The target is a bacterial protein from Pseudomonadota that contains a cro/C1-type helix-turn-helix domain. The site of interest combines a partly hydrophobic helix face, neighboring loops with acidic and basic side chains, and the end of the chain.

Target sequence: MNAPTDVQIINDADGKPAFVVIPYAQYLAQKIEPDLIPHEVVSRIVDGATPIRAWREHLNLTQDEVAKRMGITQPAFAQQETVSKPRKATREKIAAAFGITANQLEL

The binder is a nanobody, and it starts as: QLQLVESGGGLVQAGGSLRLSCTASGSVDVAGWFRQGPGKEREFVAVIRLSDGKKYYVDSVKGRFTISRDNAKNTLYLQMNSLKSEDTAVYYCAALREVYGGFSGYWGKGTRVTVSS

Here is the predicted structure of the unmutated complex.
């Protein structure tokens, strides 16, 4: 899940959502680059965090909450989080638990 | 779309040195190196943030490898000294370019480094 964005919703005559207004630059970025990595995540990685920890902290998730989503113990997730080069299958499971794409976690 | 082209790989004896290059077709904001040894998964080696030159290295290469950039040439370097057989891998250049809403990531095709004992 991306960070919250400021959007405007325009309703139709029946009061139902009809249009979403986003900045044009944001529209182009989403259309052209679907696997964007947030500035905060990149900053943490440059500071030495693993991609997994950088994303978890950015998403404001605890290790326990991620472990619950994955169906594993919190110590098992904590160990996976310290690995800078997790296996592809592990990356896919963690990306799903974060609500992001595996490409966003690959860096 | 940004293109990254690595060069400088080759065969070198243990204890030797080698410098890898990665030329970008446009500006980048964060750049780094990854490597994939035989039968292993791709692993992080080094990263540099180009705005302030902040760097980070995996522990196994600290003191031996140096990441740097020539801004005029849009080229990233990895100076590898005191090479060990464990450094044998395909080395990949990677970069992040800032766009609206975040960073977009790009990978090179890789350059092979073989360290013989």
């Amino acid at each position: 899940m991306n960070a919250p964005t400021d959007v405007q919703i325009i309703n139709d005559a029946d009061g139902k959502p009809a249009f979403v207004v986003i900045p044009y630059a944001q529209y182009l970025a989403q259309k052209i680059e679907p696997d964007l990595i947030p500035h905060e995540v990149v900053s943490r990685i440059v500071d030495g965090a693993t991609p997994i920890r950088a994303w978890r902290e950015h998403l404001n998730l605890t290790q326990d909450e991620v472990a619950k989503r994955m169906g594993i113990t919190q110590p098992a997730f904590a160990q996976q989080e310290t690995v800078s080069k997790p296996r592809k299958a592990t990356r896919e499971k963690i990306a799903a638990a974060f609500g992001i794409t595996a490409n966003q976690l690959e860096l | 779309q940004l293109q990254l082209v690595e060069s400088g790989g080759g065969l070198v004896q243990a204890g030797g040195s080698l410098r890898l290059s990665c030329t970008a077709s446009g500006s980048v904001d964060v750049a780094g190196w990854f490597r994939q040894g035989p039968g292993k998964e791709r692993e992080f080696v080094a990263v540099i943030r180009l705005s302030d030159g902040k760097k980070y290295y995996v522990d196994s290469v600290k003191g031996r490898f140096t990441i740097s950039r020539d801004n005029a040439k849009n080229t990233l370097y990895l100076q590898m000294n005191s090479l060990k057989s464990e450094d044998t891998a395909v080395y990949y250049c990677a970069a992040l370019r800032e766009v609206y809403g975040g960073f977009s990531g790009y990978w090179g095709k890789g350059t092979r480094v073989t360290v013989s004992s």

Each candidate adds one mutation to the baseline, the best design so far. All structures and outcomes here are computed, so better and worse describe predicted interfaces rather than measured affinities. Residues are numbered sequentially along each chain, not by an antibody scheme.

At the start, the nanobody's third binding loop, CDR3, lies against target Glu33, Leu36, Ile37, His39 and Val42. Its CDR2 region meets target Val46, Asp47 and Gly48, while its framework reaches target Lys85, Arg87 and Leu107.

## Candidate 1: Gly101 to Phe

Mutating Gly101 to Phe in CDR3 gives a candidate that ranks worse. The glycine only grazes target Leu36, and with the aromatic ring the nanobody can no longer be placed reliably. The loop may need glycine's small size or its backbone freedom.

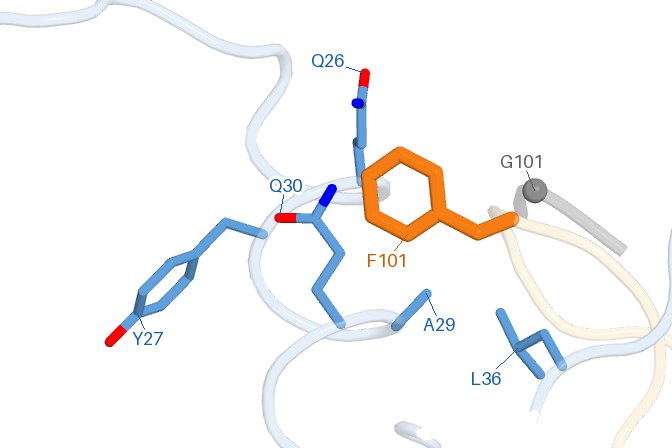
Gly101 to Phe, overlaid on the earlier pose, with the old residue in gray, the new in orange, and target residues including Gln26, Ala29 and Leu36 in blue. Dashes in these pictures mark polar contacts in a single prediction; some don't hold up in repeat predictions, and the text doesn't count them.

## Candidate 2: Gly101 to Ile

With Gly101 to Ile, the modelled interface deteriorates sharply. Again, glycine's faint contact with target Leu36 gives way to an uncertain placement. Isoleucine branches next to the backbone and restricts its angles, which may suit this part of the loop especially poorly.

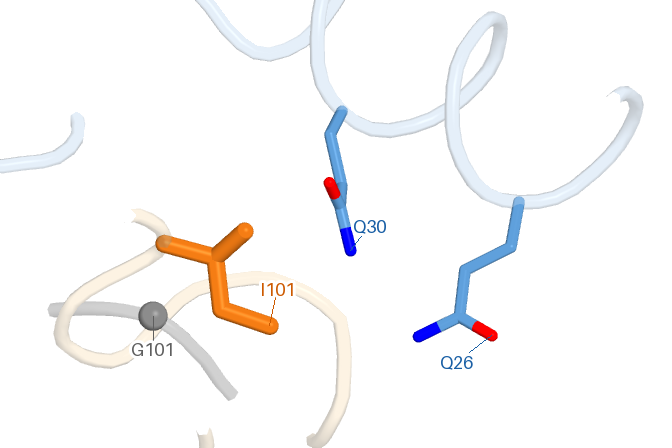
Gly101 to Ile, shown with target Gln26 and Gln30.

## Candidate 3: Val99 to Arg

Val99 to Arg, also in CDR3, is expected to enhance affinity and becomes the baseline. Valine rests against target Leu36, whereas arginine forms a salt bridge with target Glu33. A long, positive side chain plausibly suits this acidic edge of the site.

The surroundings adjust too. Binder Tyr100 leaves target Ala25 and Gln26 and gains contact with Glu33, while the backbone of binder Phe44 gains a hydrogen bond to target Ser84.

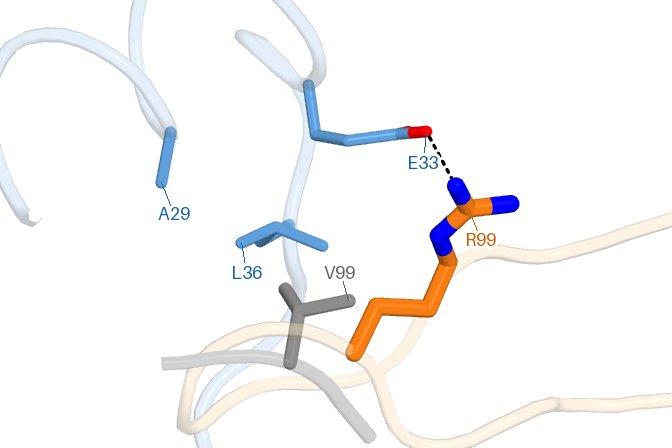
Val99 to Arg, with target Ala29, Glu33 and Leu36.

## Candidate 4: Gly101 to Phe alongside Arg99

On the new baseline, Gly101 to Phe again ranks worse. Here the glycine just brushes target His39. The phenylalanine makes a backbone hydrogen bond with target Ile37 and leans on Val42, but the nanobody docks differently. Binder Phe103 normally makes those contacts, so they probably reflect a rearranged interface more than an enlarged one.

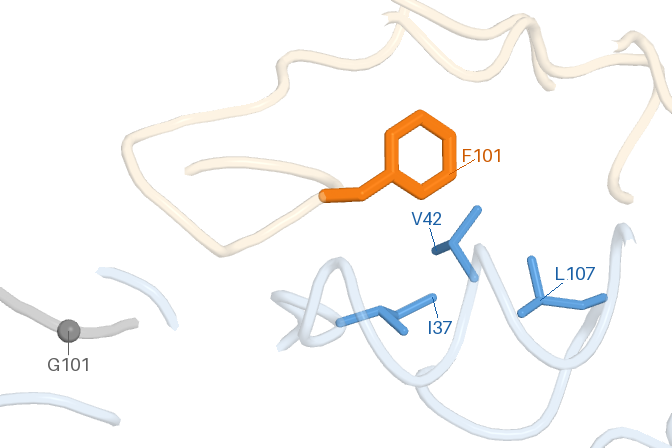
Gly101 to Phe, with the earlier binder overlaid on the new pose beside target Ile37, Val42 and Leu107.

## Candidate 5: Lys54 to Tyr

In CDR2, Lys54 to Tyr is expected to reduce affinity. Both side chains touch target Val46, but only lysine forms a salt bridge with target Asp47, and losing that pairing is a likely cost. Although binder Arg99 gains contact with target Leu36, binder Tyr100 parts from target Ala29 and Glu33, and binder Phe44 loses its hydrogen bond.

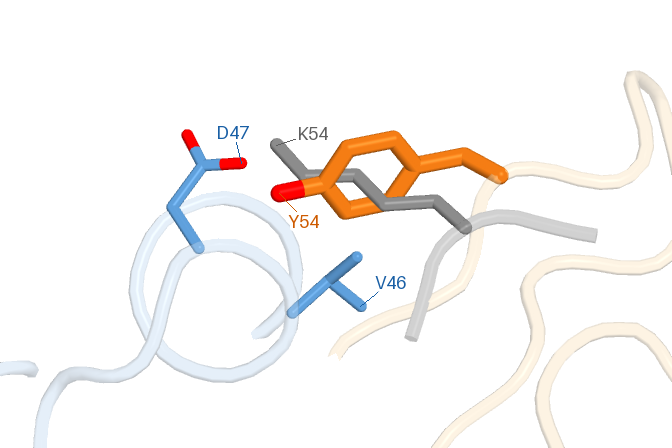
Lys54 to Tyr, beside target Val46 and Asp47.

## Candidate 6: Arg99 to Thr

Changing Arg99 to Thr ranks far worse. The salt bridge to target Glu33 is gone, and no dependable docking emerges. Threonine has neither arginine's charge and reach nor the fully nonpolar surface that valine offers target Leu36, so it may support neither interaction.

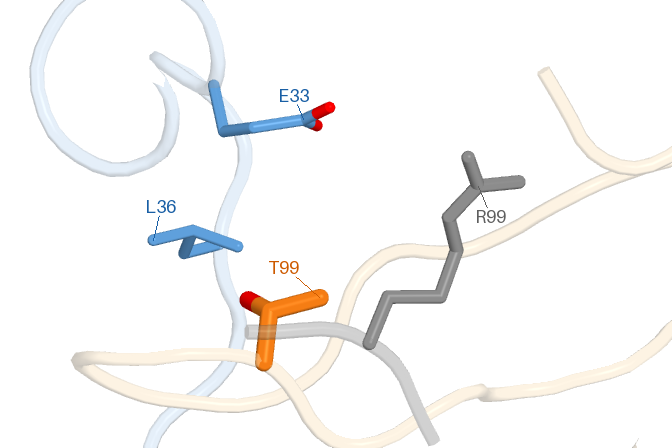
Arg99 to Thr, with target Glu33 and Leu36.

## Candidate 7: Ser104 to Val

The modelled interface deteriorates with Ser104 to Val in CDR3. Serine hydrogen-bonds to target Glu33, while valine merely lies against it. Binder Tyr100 picks up target Ile32, but the binder loses both the Arg99 salt bridge and the Phe44 hydrogen bond. The serine hydroxyl may help hold the target's glutamate where the arginine can reach it.

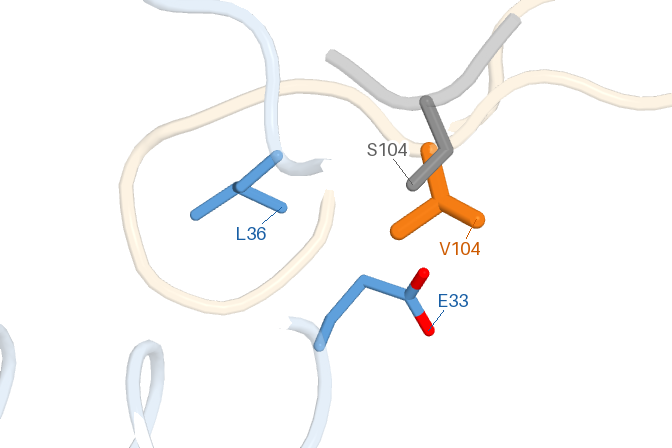
Ser104 to Val, near target Glu33 and Leu36.

## Candidate 8: Ala95 to Val

Ala95 to Val, at the base of CDR3, ranks worse. Alanine has only a marginal contact with target Leu107, and valine makes no consistent target contact. The hydrogen bond from binder Phe44 to target Ser84 also disappears. The local contacts explain little, though extra bulk could disturb the nanobody's own packing.

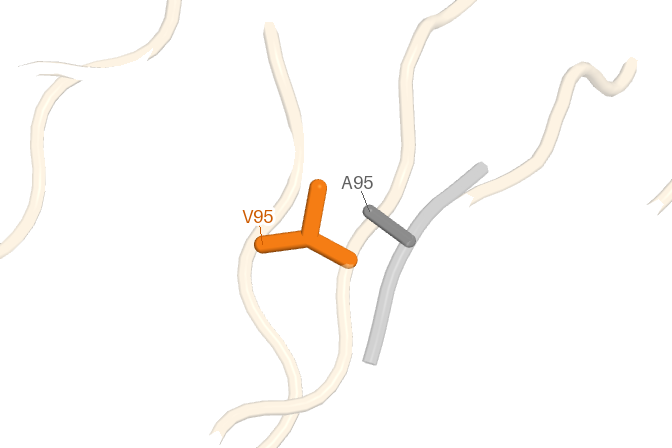
Ala95 to Val, with no target residue near enough to draw.

## Candidate 9: Gly105 to Leu

With Gly105 to Leu, late in CDR3, the modelled interface improves, and the mutation joins Arg99 in the baseline. Glycine scarcely reaches the target's terminal Leu107, whereas leucine settles against it, plausibly covering exposed hydrophobic surface.

The framework contacts shift as well. Binder Arg42 trades contact with target Lys85 for a salt bridge to Glu106, and binder Glu43 pairs with that lysine, as it does in the starting design. Meanwhile, binder Glu41 loses a salt bridge to target Arg87, and binder Val30 leaves target Val46.

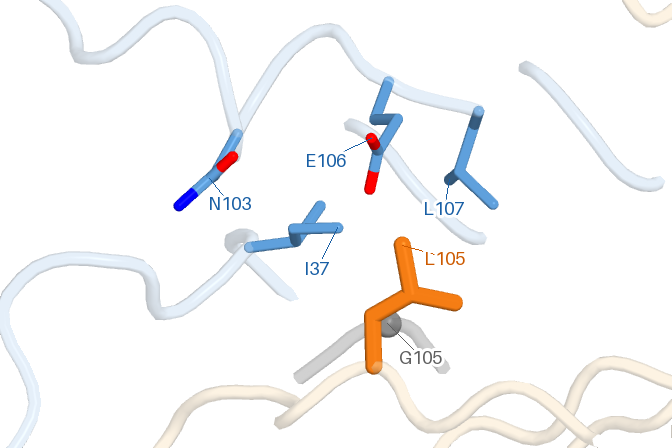
Gly105 to Leu, among target Ile37, Asn103, Glu106 and Leu107.

## Candidate 10: Phe103 to Tyr

Phe103 to Tyr in CDR3 ranks about the same, so the baseline keeps phenylalanine. Either residue makes a backbone-to-backbone hydrogen bond with target Ile37 and sits against His39 and Val42. The shared ring appears to do the packing, with the hydroxyl adding little.

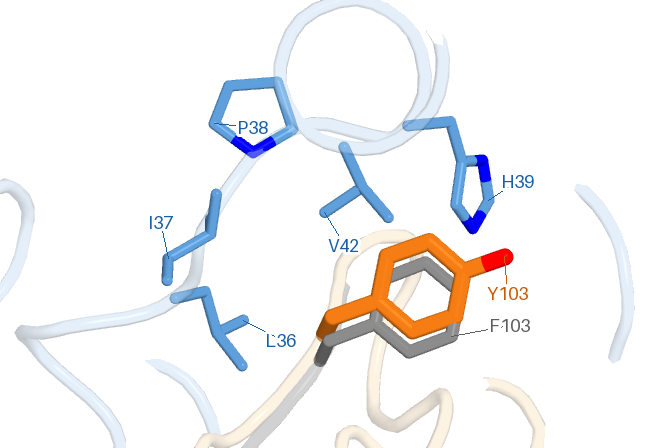
Phe103 to Tyr, with target residues including Ile37, His39 and Val42.

## Candidate 11: Phe103 to Gln

Phe103 to Gln is expected to reduce affinity greatly. The backbone bond to target Ile37 and the contact with Val42 survive, but the contact with His39 does not. Binder Glu98 also stops packing against that histidine, and binder Arg42 loses its salt bridge to target Glu106. Since tyrosine is tolerated, a flat aromatic surface seems to be what this position needs.

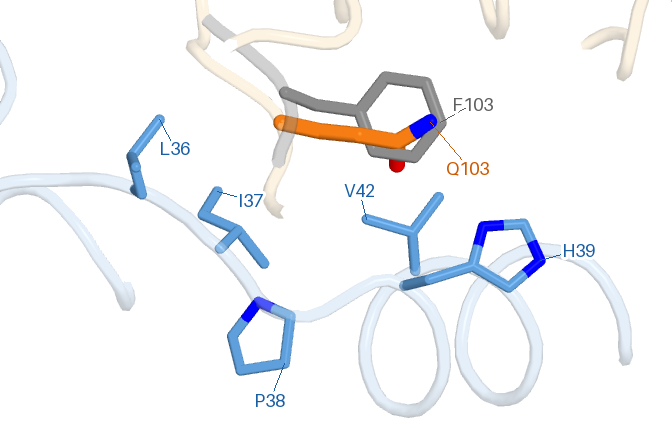
Phe103 to Gln, beside the target stretch from Leu36 to His39, plus Val42.

## Candidate 12: Leu105 to Thr

Leu105 to Thr leaves the ranking essentially unchanged and is not carried forward. Unlike leucine, threonine only skims target Leu107, along with Ile37. Binder Leu96 now contacts target Leu107, while binder Trp107 loses a hydrogen bond to target Glu106. Leu96 may compensate for the smaller side chain, which suggests that covering the target's leucine matters more than which residue covers it.

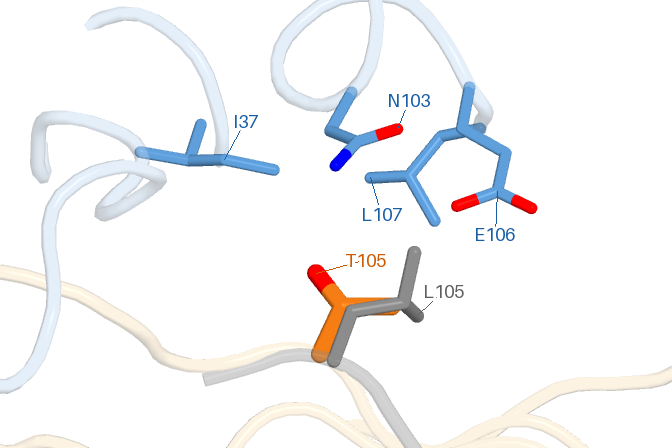
Leu105 to Thr, among target Ile37, Asn103, Glu106 and Leu107.

## Candidate 13: Gly102 to Ile

The candidate carrying Gly102 to Ile ranks far worse. This CDR3 glycine lightly touches target Leu36, Ile37 and His39, and with isoleucine the complex has no trustworthy arrangement. As at binder position 101, a residue that makes little contact may matter because it lets the loop bend close to the target.

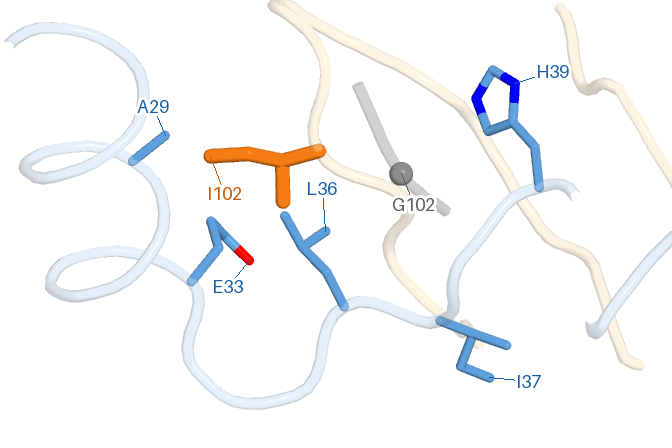
Gly102 to Ile, overlaid on the earlier pose with target residues including Leu36, Ile37 and His39.

## Candidate 14: Tyr56 to Asn

Tyr56 to Asn, at the edge of CDR2, ranks better and enters the baseline alongside Arg99 and Leu105. Tyrosine lies against target Gly48, whereas asparagine hydrogen-bonds to the backbone of target Val46. Carbonyl groups near the end of a helix often lack partners, so a short hydrogen-bond donor plausibly fits well here. The gain comes even though binder Glu43 loses its packing and salt bridge with target Lys85.

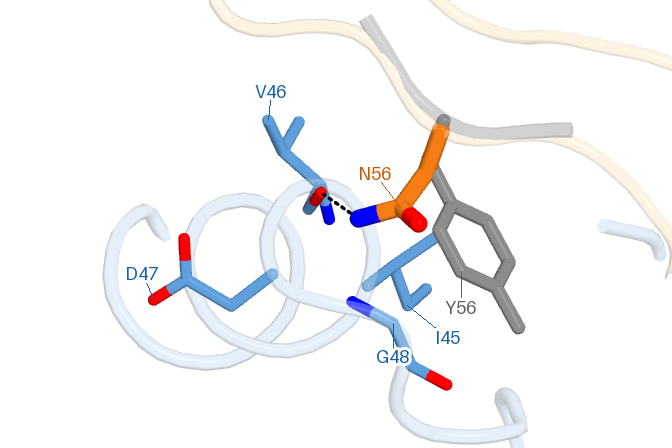
Tyr56 to Asn, beside target Ile45, Val46, Asp47 and Gly48.

## Candidate 15: Arg49 to Tyr

The modelled interface deteriorates severely with Arg49 to Tyr in CDR2. Arginine lies against target Val46, but tyrosine hardly meets it, and binder Asn56 loses its bond to that residue's backbone. Arginine's flexible chain can serve as a packing surface, and it may fit a space that a rigid ring cannot.

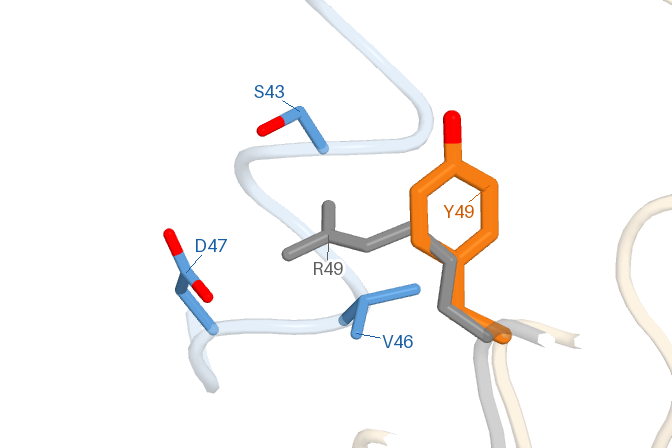
Arg49 to Tyr, with target Ser43, Val46 and Asp47.

## Candidate 16: Phe103 to Tyr alongside Asn56

On the updated baseline, Phe103 to Tyr is again expected to leave affinity about the same, and phenylalanine stays. The backbone bond to target Ile37 and the packing against His39 and Val42 persist. Binder Glu43 regains contact with target Lys85, without evident benefit.

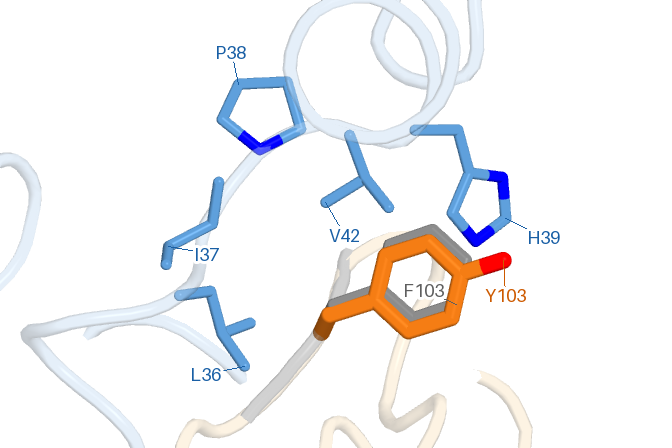
Phe103 to Tyr, shown with target Leu36, Ile37, Pro38, His39 and Val42.

## Candidate 17: Glu98 to Asp

Shortening Glu98 to Asp in CDR3 ranks roughly level with the baseline and is not adopted. Both acids hydrogen-bond to target His39 and rest against it, so either length appears to bring the carboxylate within reach. Nearby, binder Arg99 gains contact with target Leu36 as binder Tyr100 loses contact with target Glu33.

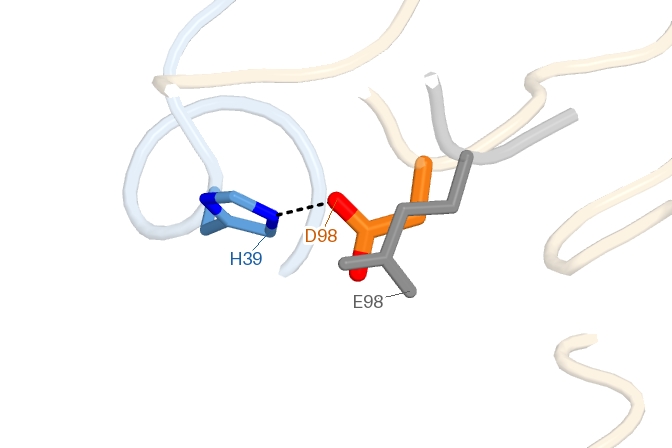
Glu98 to Asp, beside target His39.

## The resulting design

The best design is candidate 14, which combines Val99 to Arg, Gly105 to Leu and Tyr56 to Asn. It ranks far better than the starting nanobody, although confidence in its predicted interface is only moderate.

Final sequence: QLQLVESGGGLVQAGGSLRLSCTASGSVDVAGWFRQGPGKEREFVAVIRLSDGKKNYVDSVKGRFTISRDNAKNTLYLQMNSLKSEDTAVYYCAALRERYGGFSLYWGKGTRVTVSS

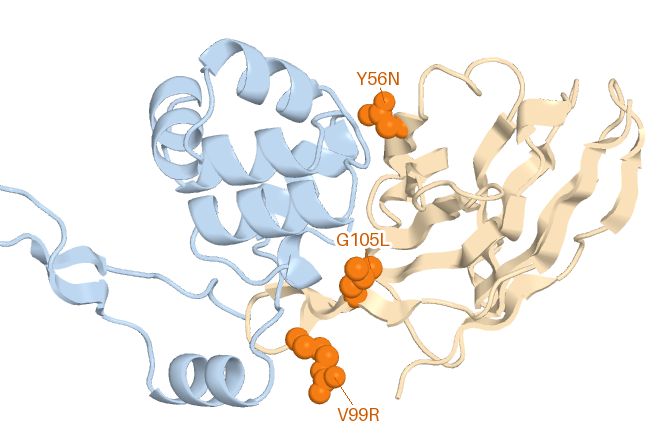
The whole final complex, with the target in pale blue, the binder in pale orange and the side chains that differ from the start as orange spheres.

The predictions favor a CDR3 that follows the target from Glu33 to Val42. Binder position 103 needs an aromatic ring, Phe or Tyr, against target His39 and Val42, with its backbone bonded to Ile37. Either Glu or Asp at binder position 98 serves target His39. Near target Glu33, the preferred binder residues are Ser104 and Arg99, though the arginine's salt bridge is not evident in the final model.

Around this core, the predictions favor covering target Leu107, with Leu or Thr at binder position 105, and enclosing target Val46 with the long side chains of binder Arg49 and Lys54 and a hydrogen bond from Asn56. Framework salt bridges come and go, making them a less dependable guide. The changes to avoid in the binder are bulky replacements for Gly101, Gly102 or Ala95, tyrosine at 49 or 54, threonine at 99, valine at 104, and loss of the ring at 103.